Mutations in a minibinder against a bacterial NAD(P)-binding domain-containing protein

The starting design was a 63-residue helical minibinder that sat against a bacterial NAD(P)-binding domain-containing protein, using its second and third helices and a short C-terminal tail. All structures and binding effects described here were computed rather than measured, so however reasonable they look, they remain predictions.

Target sequence: MKKVIVLGATGHTAREIITRLLEQDDVELTLFARNAKRLSGFHGERVHVVEGDARNLDDLKAAIRGQDVVINAMGGMDLGNLTEGVVQVMEELGVRRIIAISAGGIYDELPEPFNAWDKDMVGYTRPTNRKTAEVIEKPSLDYTLLRPVWLTNKPTEEVELTRKGETFKGTETSRASLGRFIADLVKHPGRHVNEDLGISQPHTDGDRPAAYR

Starting binder: GGEAEVEAIRAKVSKMAPGDLKLKDEHDKLRALKAASKDPGLTKRIEEALIVIQEMVLKSIFS

Predicted structure:
Amino acid sequence: MKKVIVLGATGHTAREIITRLLEQDDVELTLFARNAKRLSGFHGERVHVVEGDARNLDDLKAAIRGQDVVINAMGGMDLGNLTEGVVQVMEELGVRRIIAISAGGIYDELPEPFNAWDKDMVGYTRPTNRKTAEVIEKPSLDYTLLRPVWLTNKPTEEVELTRKGETFKGTETSRASLGRFIADLVKHPGRHVNEDLGISQPHTDGDRPAAYR
Amino acid sequence: GGEAEVEAIRAKVSKMAPGDLKLKDEHDKLRALKAASKDPGLTKRIEEALIVIQEMVLKSIFS
């Protein structure tokens, strides 16, 4: 059994990850969130719901101990600081594998004019997402950092990837594609280890996501 | 003055949906008020209001 913990388990992206992980018969899943009541729809002998606060390192230690993979699907303006605490706990416990969600734009890598539009709309989020990447990308961890852009609920699971240092492609990332991609990383543990990847939908290039045109 | 305007924005935002595109307009107003503020107490209230909007946007678009 692979022991996998999902941090930020109540989020919409987390739901897409969780449902696809449960398709894997060899996954034992721990769901960590402040409001565990929102997770009551996830049940079964392979699902363990843990109510806790990621700001509390003792809560993190209790939840992360013995896990094979940490999936950081948390969000918010304090994400970088929360992730720093996660990394500290992981280092203390000797848990090395982390799959973490940051954001496209943190390296100013979005093509213009999309970059300028994104900065104007949500540029204030770039520092906390950049810190998330900075604290994750360490020799002590076996990381995969994902940089999605504007999230959609489109059902497509097709992705386009770009490497750190490459110009980003696309303006949209479906939550379904994040869920599939992350579940596949769990299924195939050697894939994309120590990589920082831009992730979006093919054929979504443009000045801004379709919903904002 | 400034305190009344900040409280009006907070009240307006409290009635807005997290995905409302007009949240950016209110965020821009708060940034302008922050830049003009000479009162540390008012500045803190503005910063709190900015965080509320930022969290609404993140929850709607990026969670």
């Amino acid at each position: 059994m692979k022991k996998v913990i999902v941090l930020g388990a109540t989020g919409h992206t987390a739901r897409e990850i969780i449902t696809r992980l449960l398709e894997q018969d060899d996954v034992e899943l721990t769901l960590f969130a402040r409001n565990a009541k929102r997770l009551s729809g996830f049940h079964g002998e392979r699902v363990h719901v843990v109510e806790g606060d990621a700001r509390n390192l003792d809560d993190l230690k209790a939840a992360i101990r013995g896990q094979d993979v940490v999936i950081n699907a948390m969000g918010g303006m304090d994400l970088g600081n929360l992730t720093e605490g996660v990394v500290q706990v992981m280092e203390e416990l000797g848990v090395r594998r982390i799959i973490a969600i940051s954001a496209g734009g943190i390296y100013d890598e979005l093509p213009e004019p999309f970059n300028a539009w994104d900065k104007d709309m949500v540029g204030y989020t770039r520092p906390t997402n950049r810190k998330t990447a900075e604290v994750i990308e360490k020799p002590s961890l076996d990381y995969t950092l994902l940089r999605p852009v504007w999230l959609t609920n489109k059902p497509t699971e097709e992705v386009e990837l770009t490497r750190k240092g490459e110009t980003f492609k696309g303006t949209e990332t479906s939550r379904a594609s994040l869920g599939r991609f992350i579940a596949d990383l769990v299924k195939h543990p050697g894939r994309h280890v120590n990589e920082d990847l831009g992730i979006s939908q093919p054929h979504t290039d443009g000045d801004r996501p379709a919903a904002y045109r | 003055g400034g305190e009344a305007e900040v409280e009006a924005i907070r009240a307006k935002v409290s009635k807005m949906a997290p995905g409302d595109l007009k949240l950016k307009d209110e965020h821009d107003k708060l940034r302008a008020l922050k830049a003009a503020s000479k009162d540390p107490g008012l500045t803190k209230r503005i910063e709190e209001a900015l965080i509320v909007i930022q969290e609404m946007v993140l929850k709607s678009i990026f969670s």

On binder helix 2, Leu21 lay against target Tyr212, Lys24 against Asp120 and Met121, and His27 against Tyr124. On helix 3, Gln54, Glu55 and Leu58 together covered target Gly76, Met77, Tyr124 and Thr125. Binder Ile61 and Phe62 both met target Trp150, while the backbone around them hydrogen-bonded to target Arg175. Each step was made on the best design so far, called the reference, and judged against it.

The first step was E55Y+F62Y. Glu55 had touched target Gly76 and Met77, hydrogen-bonding to the latter's backbone, and Phe62 had rested on target Val122, Trp150 and Leu151. The variant showed a large loss of predicted affinity and was dropped. It could not be placed on the target with confidence, so neither tyrosine could be singled out as the cause.

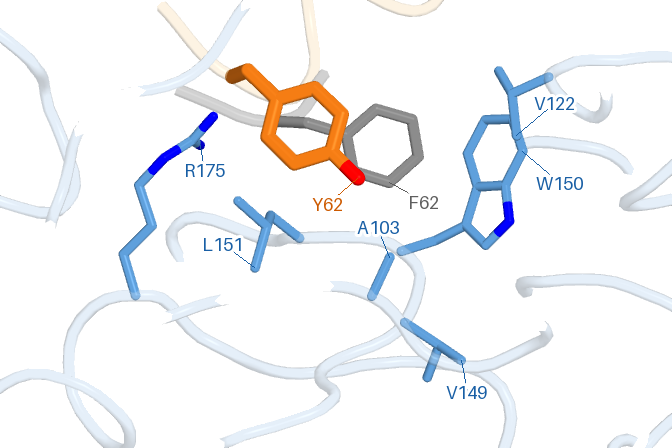
F62Y, with the old side chain in gray, the new one in orange and target residues including Val122, Trp150 and Leu151 in blue. In every panel, a dashed line is a polar contact in that particular model; a bond that most other predictions lack is treated as absent in the text.

Step 2, K24F, replaced the helix 2 lysine that lay on target Met121 and formed a salt bridge with Asp120. The modeled complex suggested much tighter binding, and this became the reference. Phe24 packed against target Trp117, Met121, Trp150 and Tyr212, and burying a ring in that largely aromatic cluster probably outweighed the lost salt bridge. The surroundings shifted too. Binder His27 moved from target Tyr124 to Met121, Asp28 paired with target Arg208, and Arg31 reached target Asp120, while Gln54 lost its contact with target Met77 and Glu55 its hydrogen bond there.

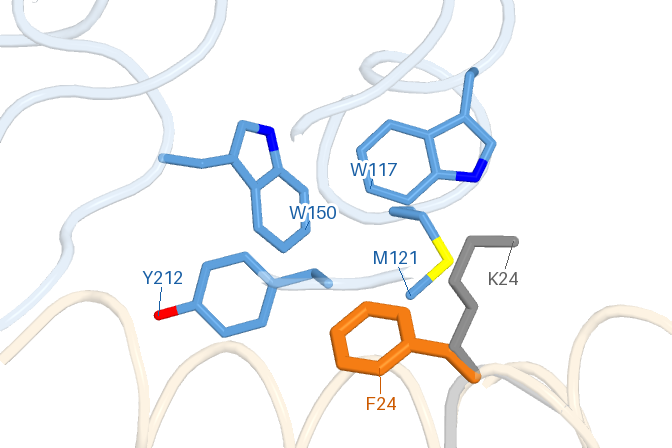
K24F among target Trp117, Met121, Trp150 and Tyr212, with the old binder laid onto the new pose.

Step 3 was Q54H+S63Q. Gln54 had contacted target Asp120, Met121 and Tyr124, and the terminal Ser63 had shared a backbone hydrogen bond with target Thr13. This binder was expected to bind about as avidly as the reference, which stayed. His54 reproduced the glutamine's contacts. Gln63 added target His12 and further backbone hydrogen bonds, while binder Val57 lost target Met121, changes that apparently amounted to little.

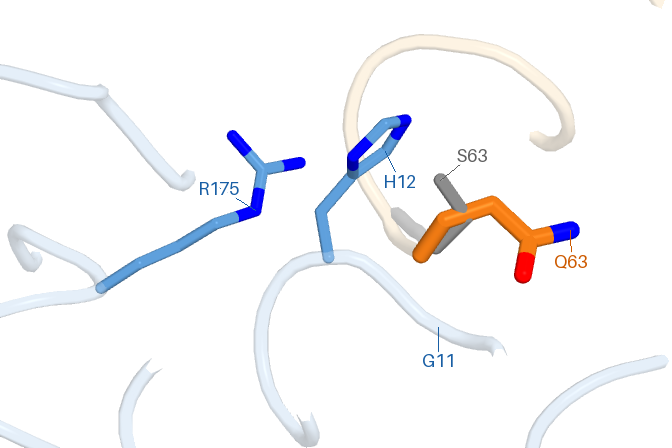
S63Q beside target Gly11, His12 and Arg175.

Step 4, I61Y, changed the end of helix 3, where the isoleucine touched target Trp150 and Tyr212 and its backbone bonded to Arg175. So mutated, the binder was predicted to bind far less strongly, and it was set aside. No reliable arrangement of the complex emerged, leaving it only a guess that the ring was too bulky.

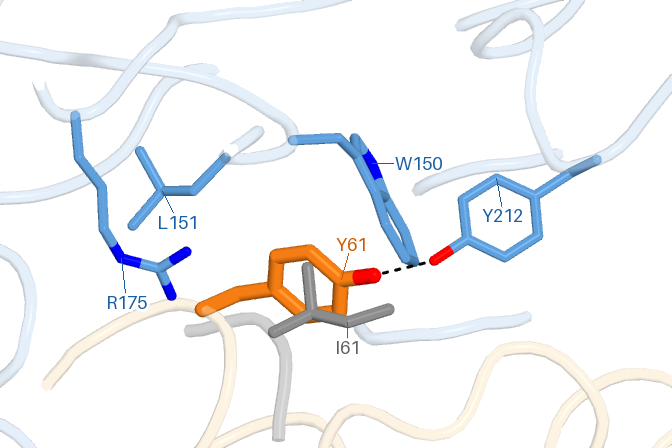
I61Y with target Trp150, Leu151, Arg175 and Tyr212.

In step 5, E55L replaced a glutamate that by now only grazed target Tyr124. The variant roughly matched the reference in modeled binding and was not kept. Leu55 did settle against Tyr124, but the contact was perhaps too peripheral to count.

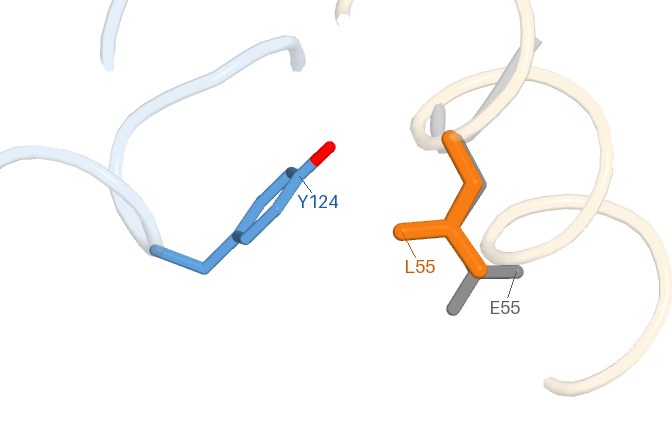
E55L next to target Tyr124.

Step 6, I51F, lay one turn earlier on helix 3, where the isoleucine had no consistent contact with the target. The result was a gain in predicted affinity, and Phe51 joined Phe24 in the reference. The new ring lay against target Tyr124, presumably spanning a gap that the shorter isoleucine could not.

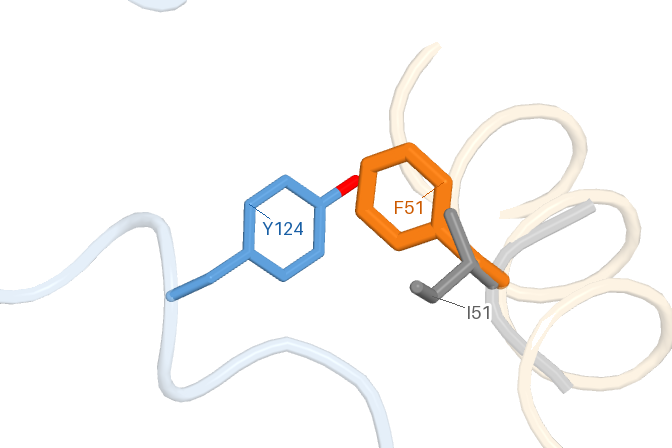
I51F next to target Tyr124.

Step 7, I61M, exchanged the branched side chain on target Trp150 and Tyr212 for a longer, flexible one. The model indicated much looser binding, so Ile61 stayed. Met61 held on to Tyr212 but lost Trp150 and the backbone bond to target Arg175, and binder Gln54 lost its bond to target Tyr124. Hydrophobic character alone seemed insufficient here without a compact shape.

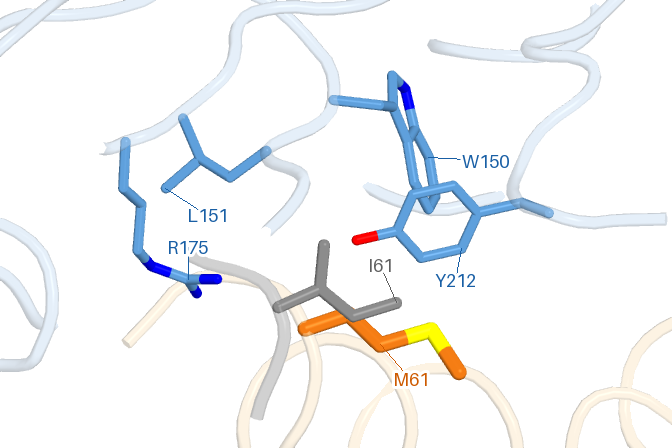
I61M with target Trp150, Leu151, Arg175 and Tyr212.

Step 8 combined F24I+S63Q. Phe24 had occupied the cluster around target Trp117, and the Ser63 backbone had bonded to target Thr13 and Arg175. The binder was expected to bind far less avidly and was discarded. Ile24 reached only target Tyr212, while Gln63 made backbone bonds with target His12 and Thr13. Since S63Q had been tolerated in an earlier pair, the missing ring was the likelier cause, though this step did not isolate it.

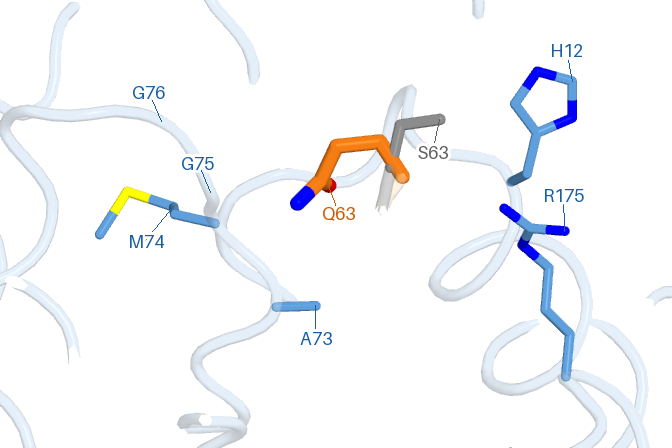
S63Q with nearby target residues including His12, Gly75, Gly76 and Arg175.

Step 9 made two mutations on helix 3, L50M+L58Y. Leu50 had no regular partner, whereas Leu58 touched target Met77, Tyr124 and Thr125. With both changes the binder was predicted to bind more strongly, and both entered the reference. Met50 merely brushed target Asp120. Tyr58 packed against target Gly76 and Thr125 and hydrogen-bonded to the Gly76 backbone, and binder Phe62 traded target Val122 for Val149 and Leu151. A glycine leaves the backbone open to a flat ring, which may explain the gain, but the mutations were not tested separately.

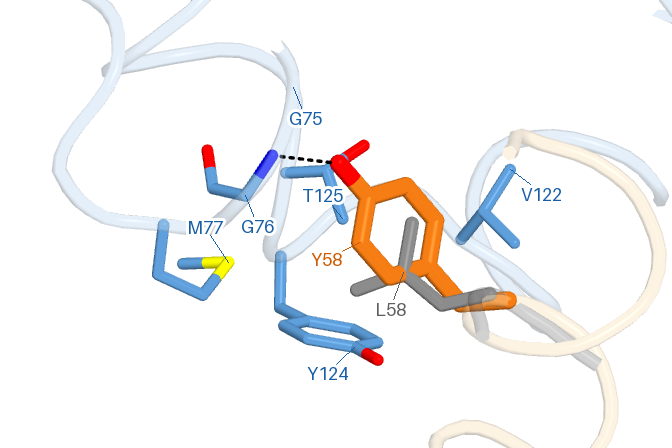
L58Y with target residues including Gly76, Met77, Tyr124 and Thr125.

Step 10 was I61W, at an isoleucine now touching target Trp150, Leu151 and Tyr212. The variant fell far short of the reference in computed binding and was dropped. Trp61 kept the first two contacts and the backbone bond to target Arg175, but lost Tyr212. Contacts also changed at binder Val57, Tyr58 and Phe62, suggesting that the large indole displaced this end of the helix.

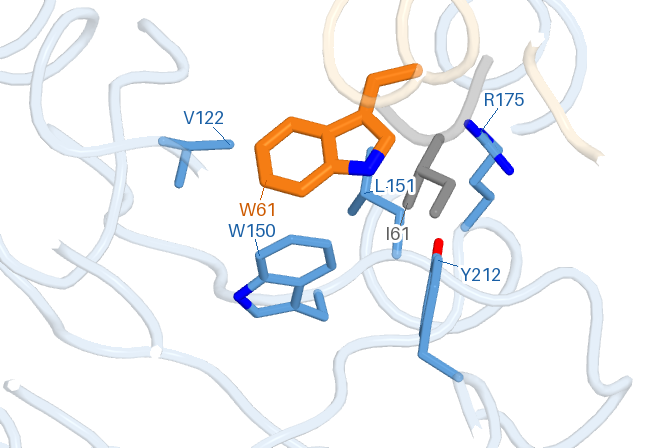
I61W with target Val122, Trp150, Leu151, Arg175 and Tyr212.

Step 11, L21V, shortened a helix 2 residue resting on target Tyr212. Predicted affinity was about level, and the reference kept its leucine. Val21 still reached Tyr212, so a smaller aliphatic group appeared adequate.

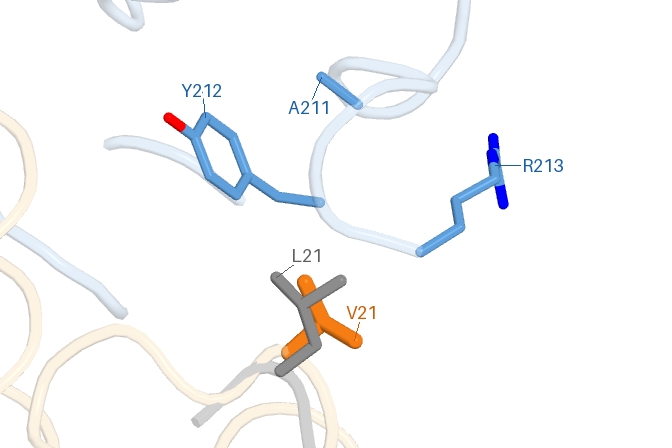
L21V beside target Ala211, Tyr212 and Arg213.

Step 12 was S60M+F62V. Ser60 had only skimmed target Arg175, while Phe62 lay on target Val149, Trp150 and Leu151. The modeled complex pointed to looser binding, and the pair was rejected. Met60 found target Tyr212, but Val62 made no lasting contact, and binder Ser63 lost its bond to Arg175. Removing the ring plausibly unseated the tail, although the methionine may have contributed.

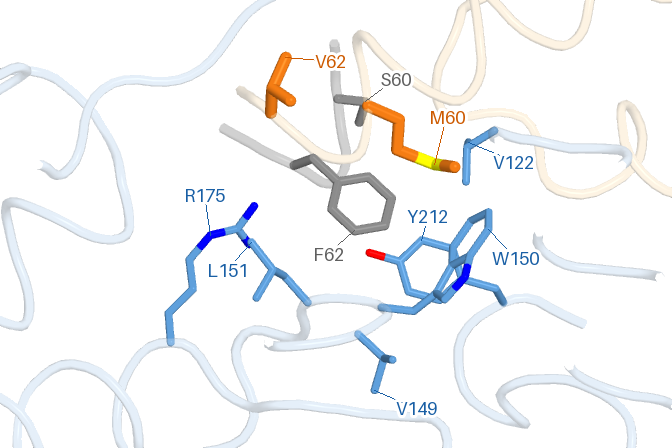
S60M+F62V with target residues including Val149, Trp150, Leu151 and Tyr212.

Step 13, Y58F, removed the hydroxyl from the tyrosine that bonded to the backbone of target Gly76. This binder was expected to bind about as avidly as the reference, and Tyr58 was retained. Phe58 lay against target Gly76, Met77 and Thr125 without the hydrogen bond, implying that the ring's packing mattered more than its polar tip.

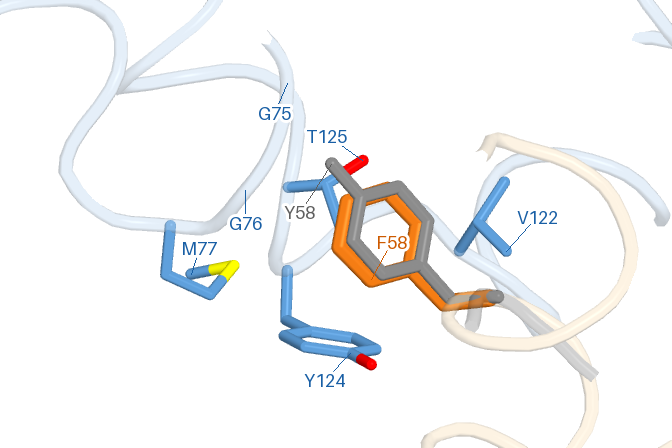
Y58F with target residues including Gly76, Met77 and Thr125.

Step 14, E55K+S60A, altered two residues that lightly touched target Tyr124 and Arg175, respectively. The binder was predicted to bind about as strongly as before, and neither mutation was kept. Both new side chains stayed marginal, which probably explains why even a charge reversal was tolerated. Binder Ser63 lost its bond to Arg175 at no evident cost.

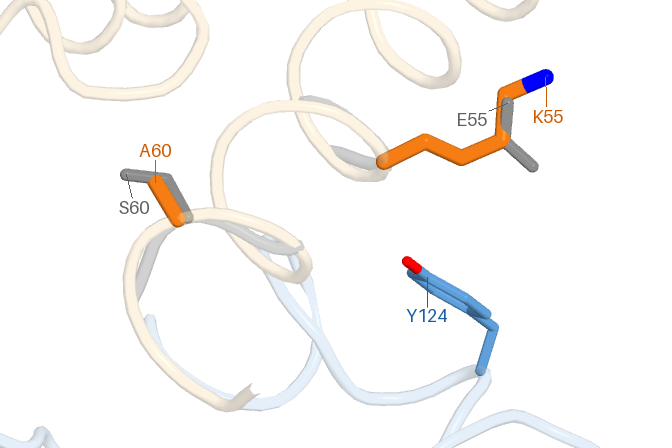
E55K+S60A, with target Tyr124 drawn.

Step 15, F24E, put a carboxylate where the ring met target Trp117, Met121, Trp150 and Tyr212. The variant greatly underperformed the reference in modeled binding and was dropped. Glu24 lost Trp150 but kept the other three, and even gained a hydrogen bond to Trp117 and a salt bridge to target Arg208. These probably could not repay the cost of stripping water from a charge in such hydrophobic surroundings.

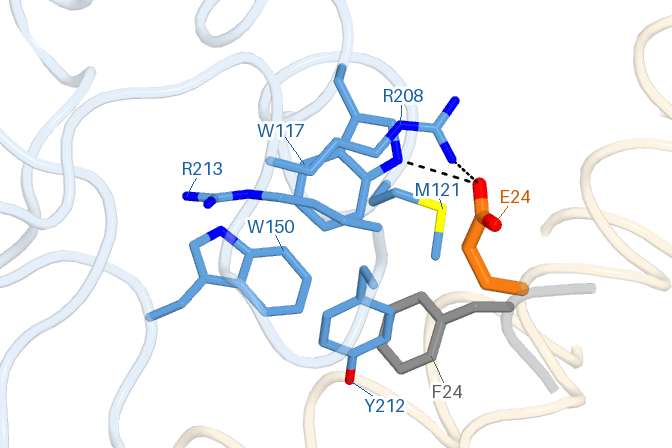
F24E among target residues including Trp117, Met121, Trp150, Arg208 and Tyr212.

In step 16, I61S placed a small polar residue where the isoleucine met target Trp150, Leu151 and Tyr212. Predicted affinity was essentially unchanged, and the reference stood. Ser61 gave up Leu151 and the backbone bond to target Arg175 but still touched both aromatic residues. The site seemed to tolerate spare room much better than extra length or bulk.

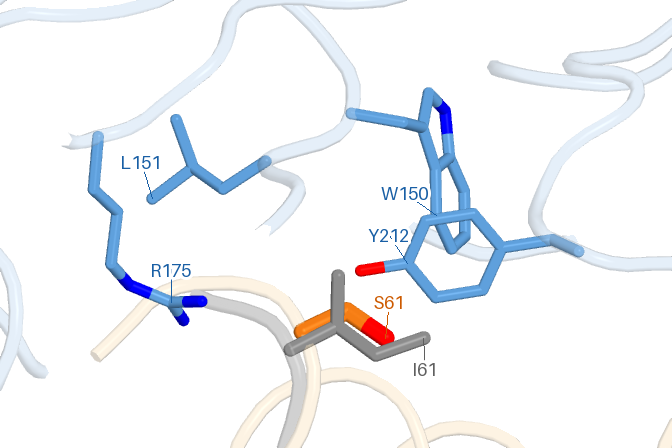
I61S with target Trp150, Leu151, Arg175 and Tyr212.

Step 17, E55K+I61A, changed the glutamate at the edge of target Tyr124 and the same isoleucine beside target Trp150. The model suggested no real change in binding, and the pair was not adopted. Lys55 remained peripheral, and Ala61, like serine, kept target Trp150 and Tyr212. Methionine and tryptophan had each lost one of these, so fitting against both may be what counts.

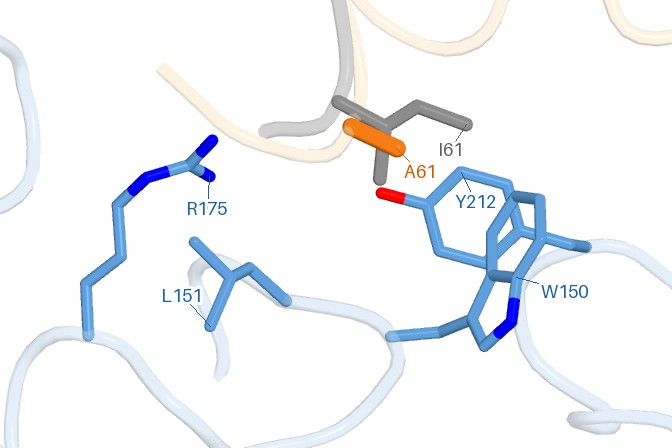
I61A with target Trp150, Leu151, Arg175 and Tyr212.

Step 18 was E55Y+S63Y. Glu55 had grazed target Tyr124, and the Ser63 backbone had bonded to target Arg175. The binder was predicted to bind less strongly, and the reference was unchanged. Tyr55 hardly engaged Tyr124, and Tyr63 only brushed target Gly11 and His12. The Arg175 bond disappeared, but that had been harmless in step 14, so the contacts did not clearly explain the loss.

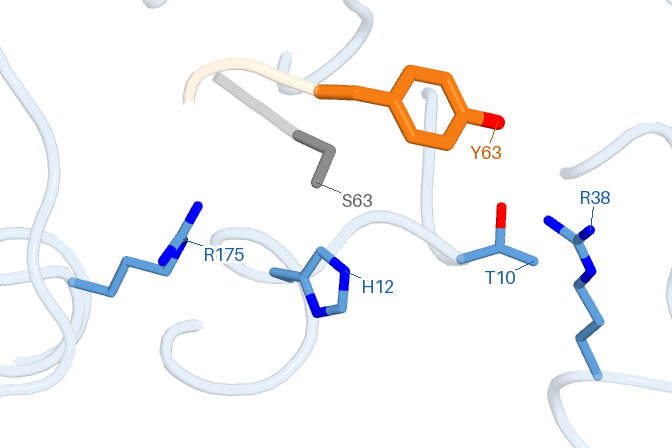
S63Y near target Thr10, His12, Arg38 and Arg175.

The best design overall was the one from step 9, carrying K24F+L50M+I51F+L58Y. It had a confidently modeled interface and was predicted to bind far better than the start.

Final binder: GGEAEVEAIRAKVSKMAPGDLKLFDEHDKLRALKAASKDPGLTKRIEEAMFVIQEMVYKSIFS

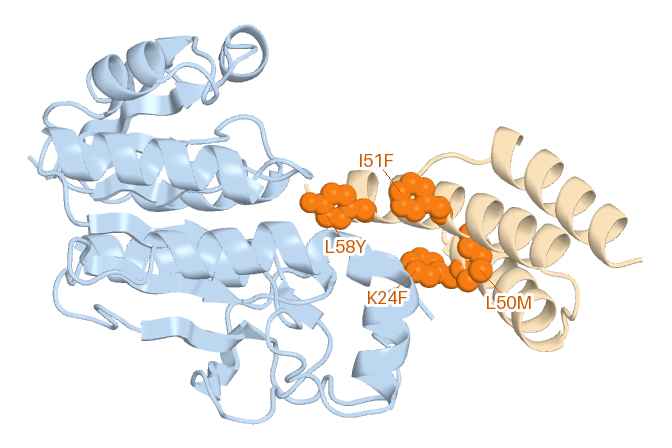
The whole final complex, with the target in pale blue, the binder in pale orange and the side chains that differ from the start as orange spheres.

The predictions favored, above all, a phenylalanine at binder position 24, set among target Trp117, Met121, Trp150 and Tyr212. They also favored phenylalanine at 51 against target Tyr124 and, on the less direct evidence of paired mutations, tyrosine or phenylalanine at 58 over target Gly76 and Thr125, and phenylalanine at 62 on target Val149, Trp150 and Leu151. Binder position 61 called for a compact residue, with isoleucine, serine and alanine all serving, while 21, 54, 55 and 60 accepted some substitutions without benefit. The changes to avoid were a carboxylate at 24, methionine or an aromatic ring at 61, and probably a small branched residue in place of the ring at 24 or 62. Across the series, well-fitted aromatic packing appeared to do more for predicted affinity than added hydrogen bonds or salt bridges.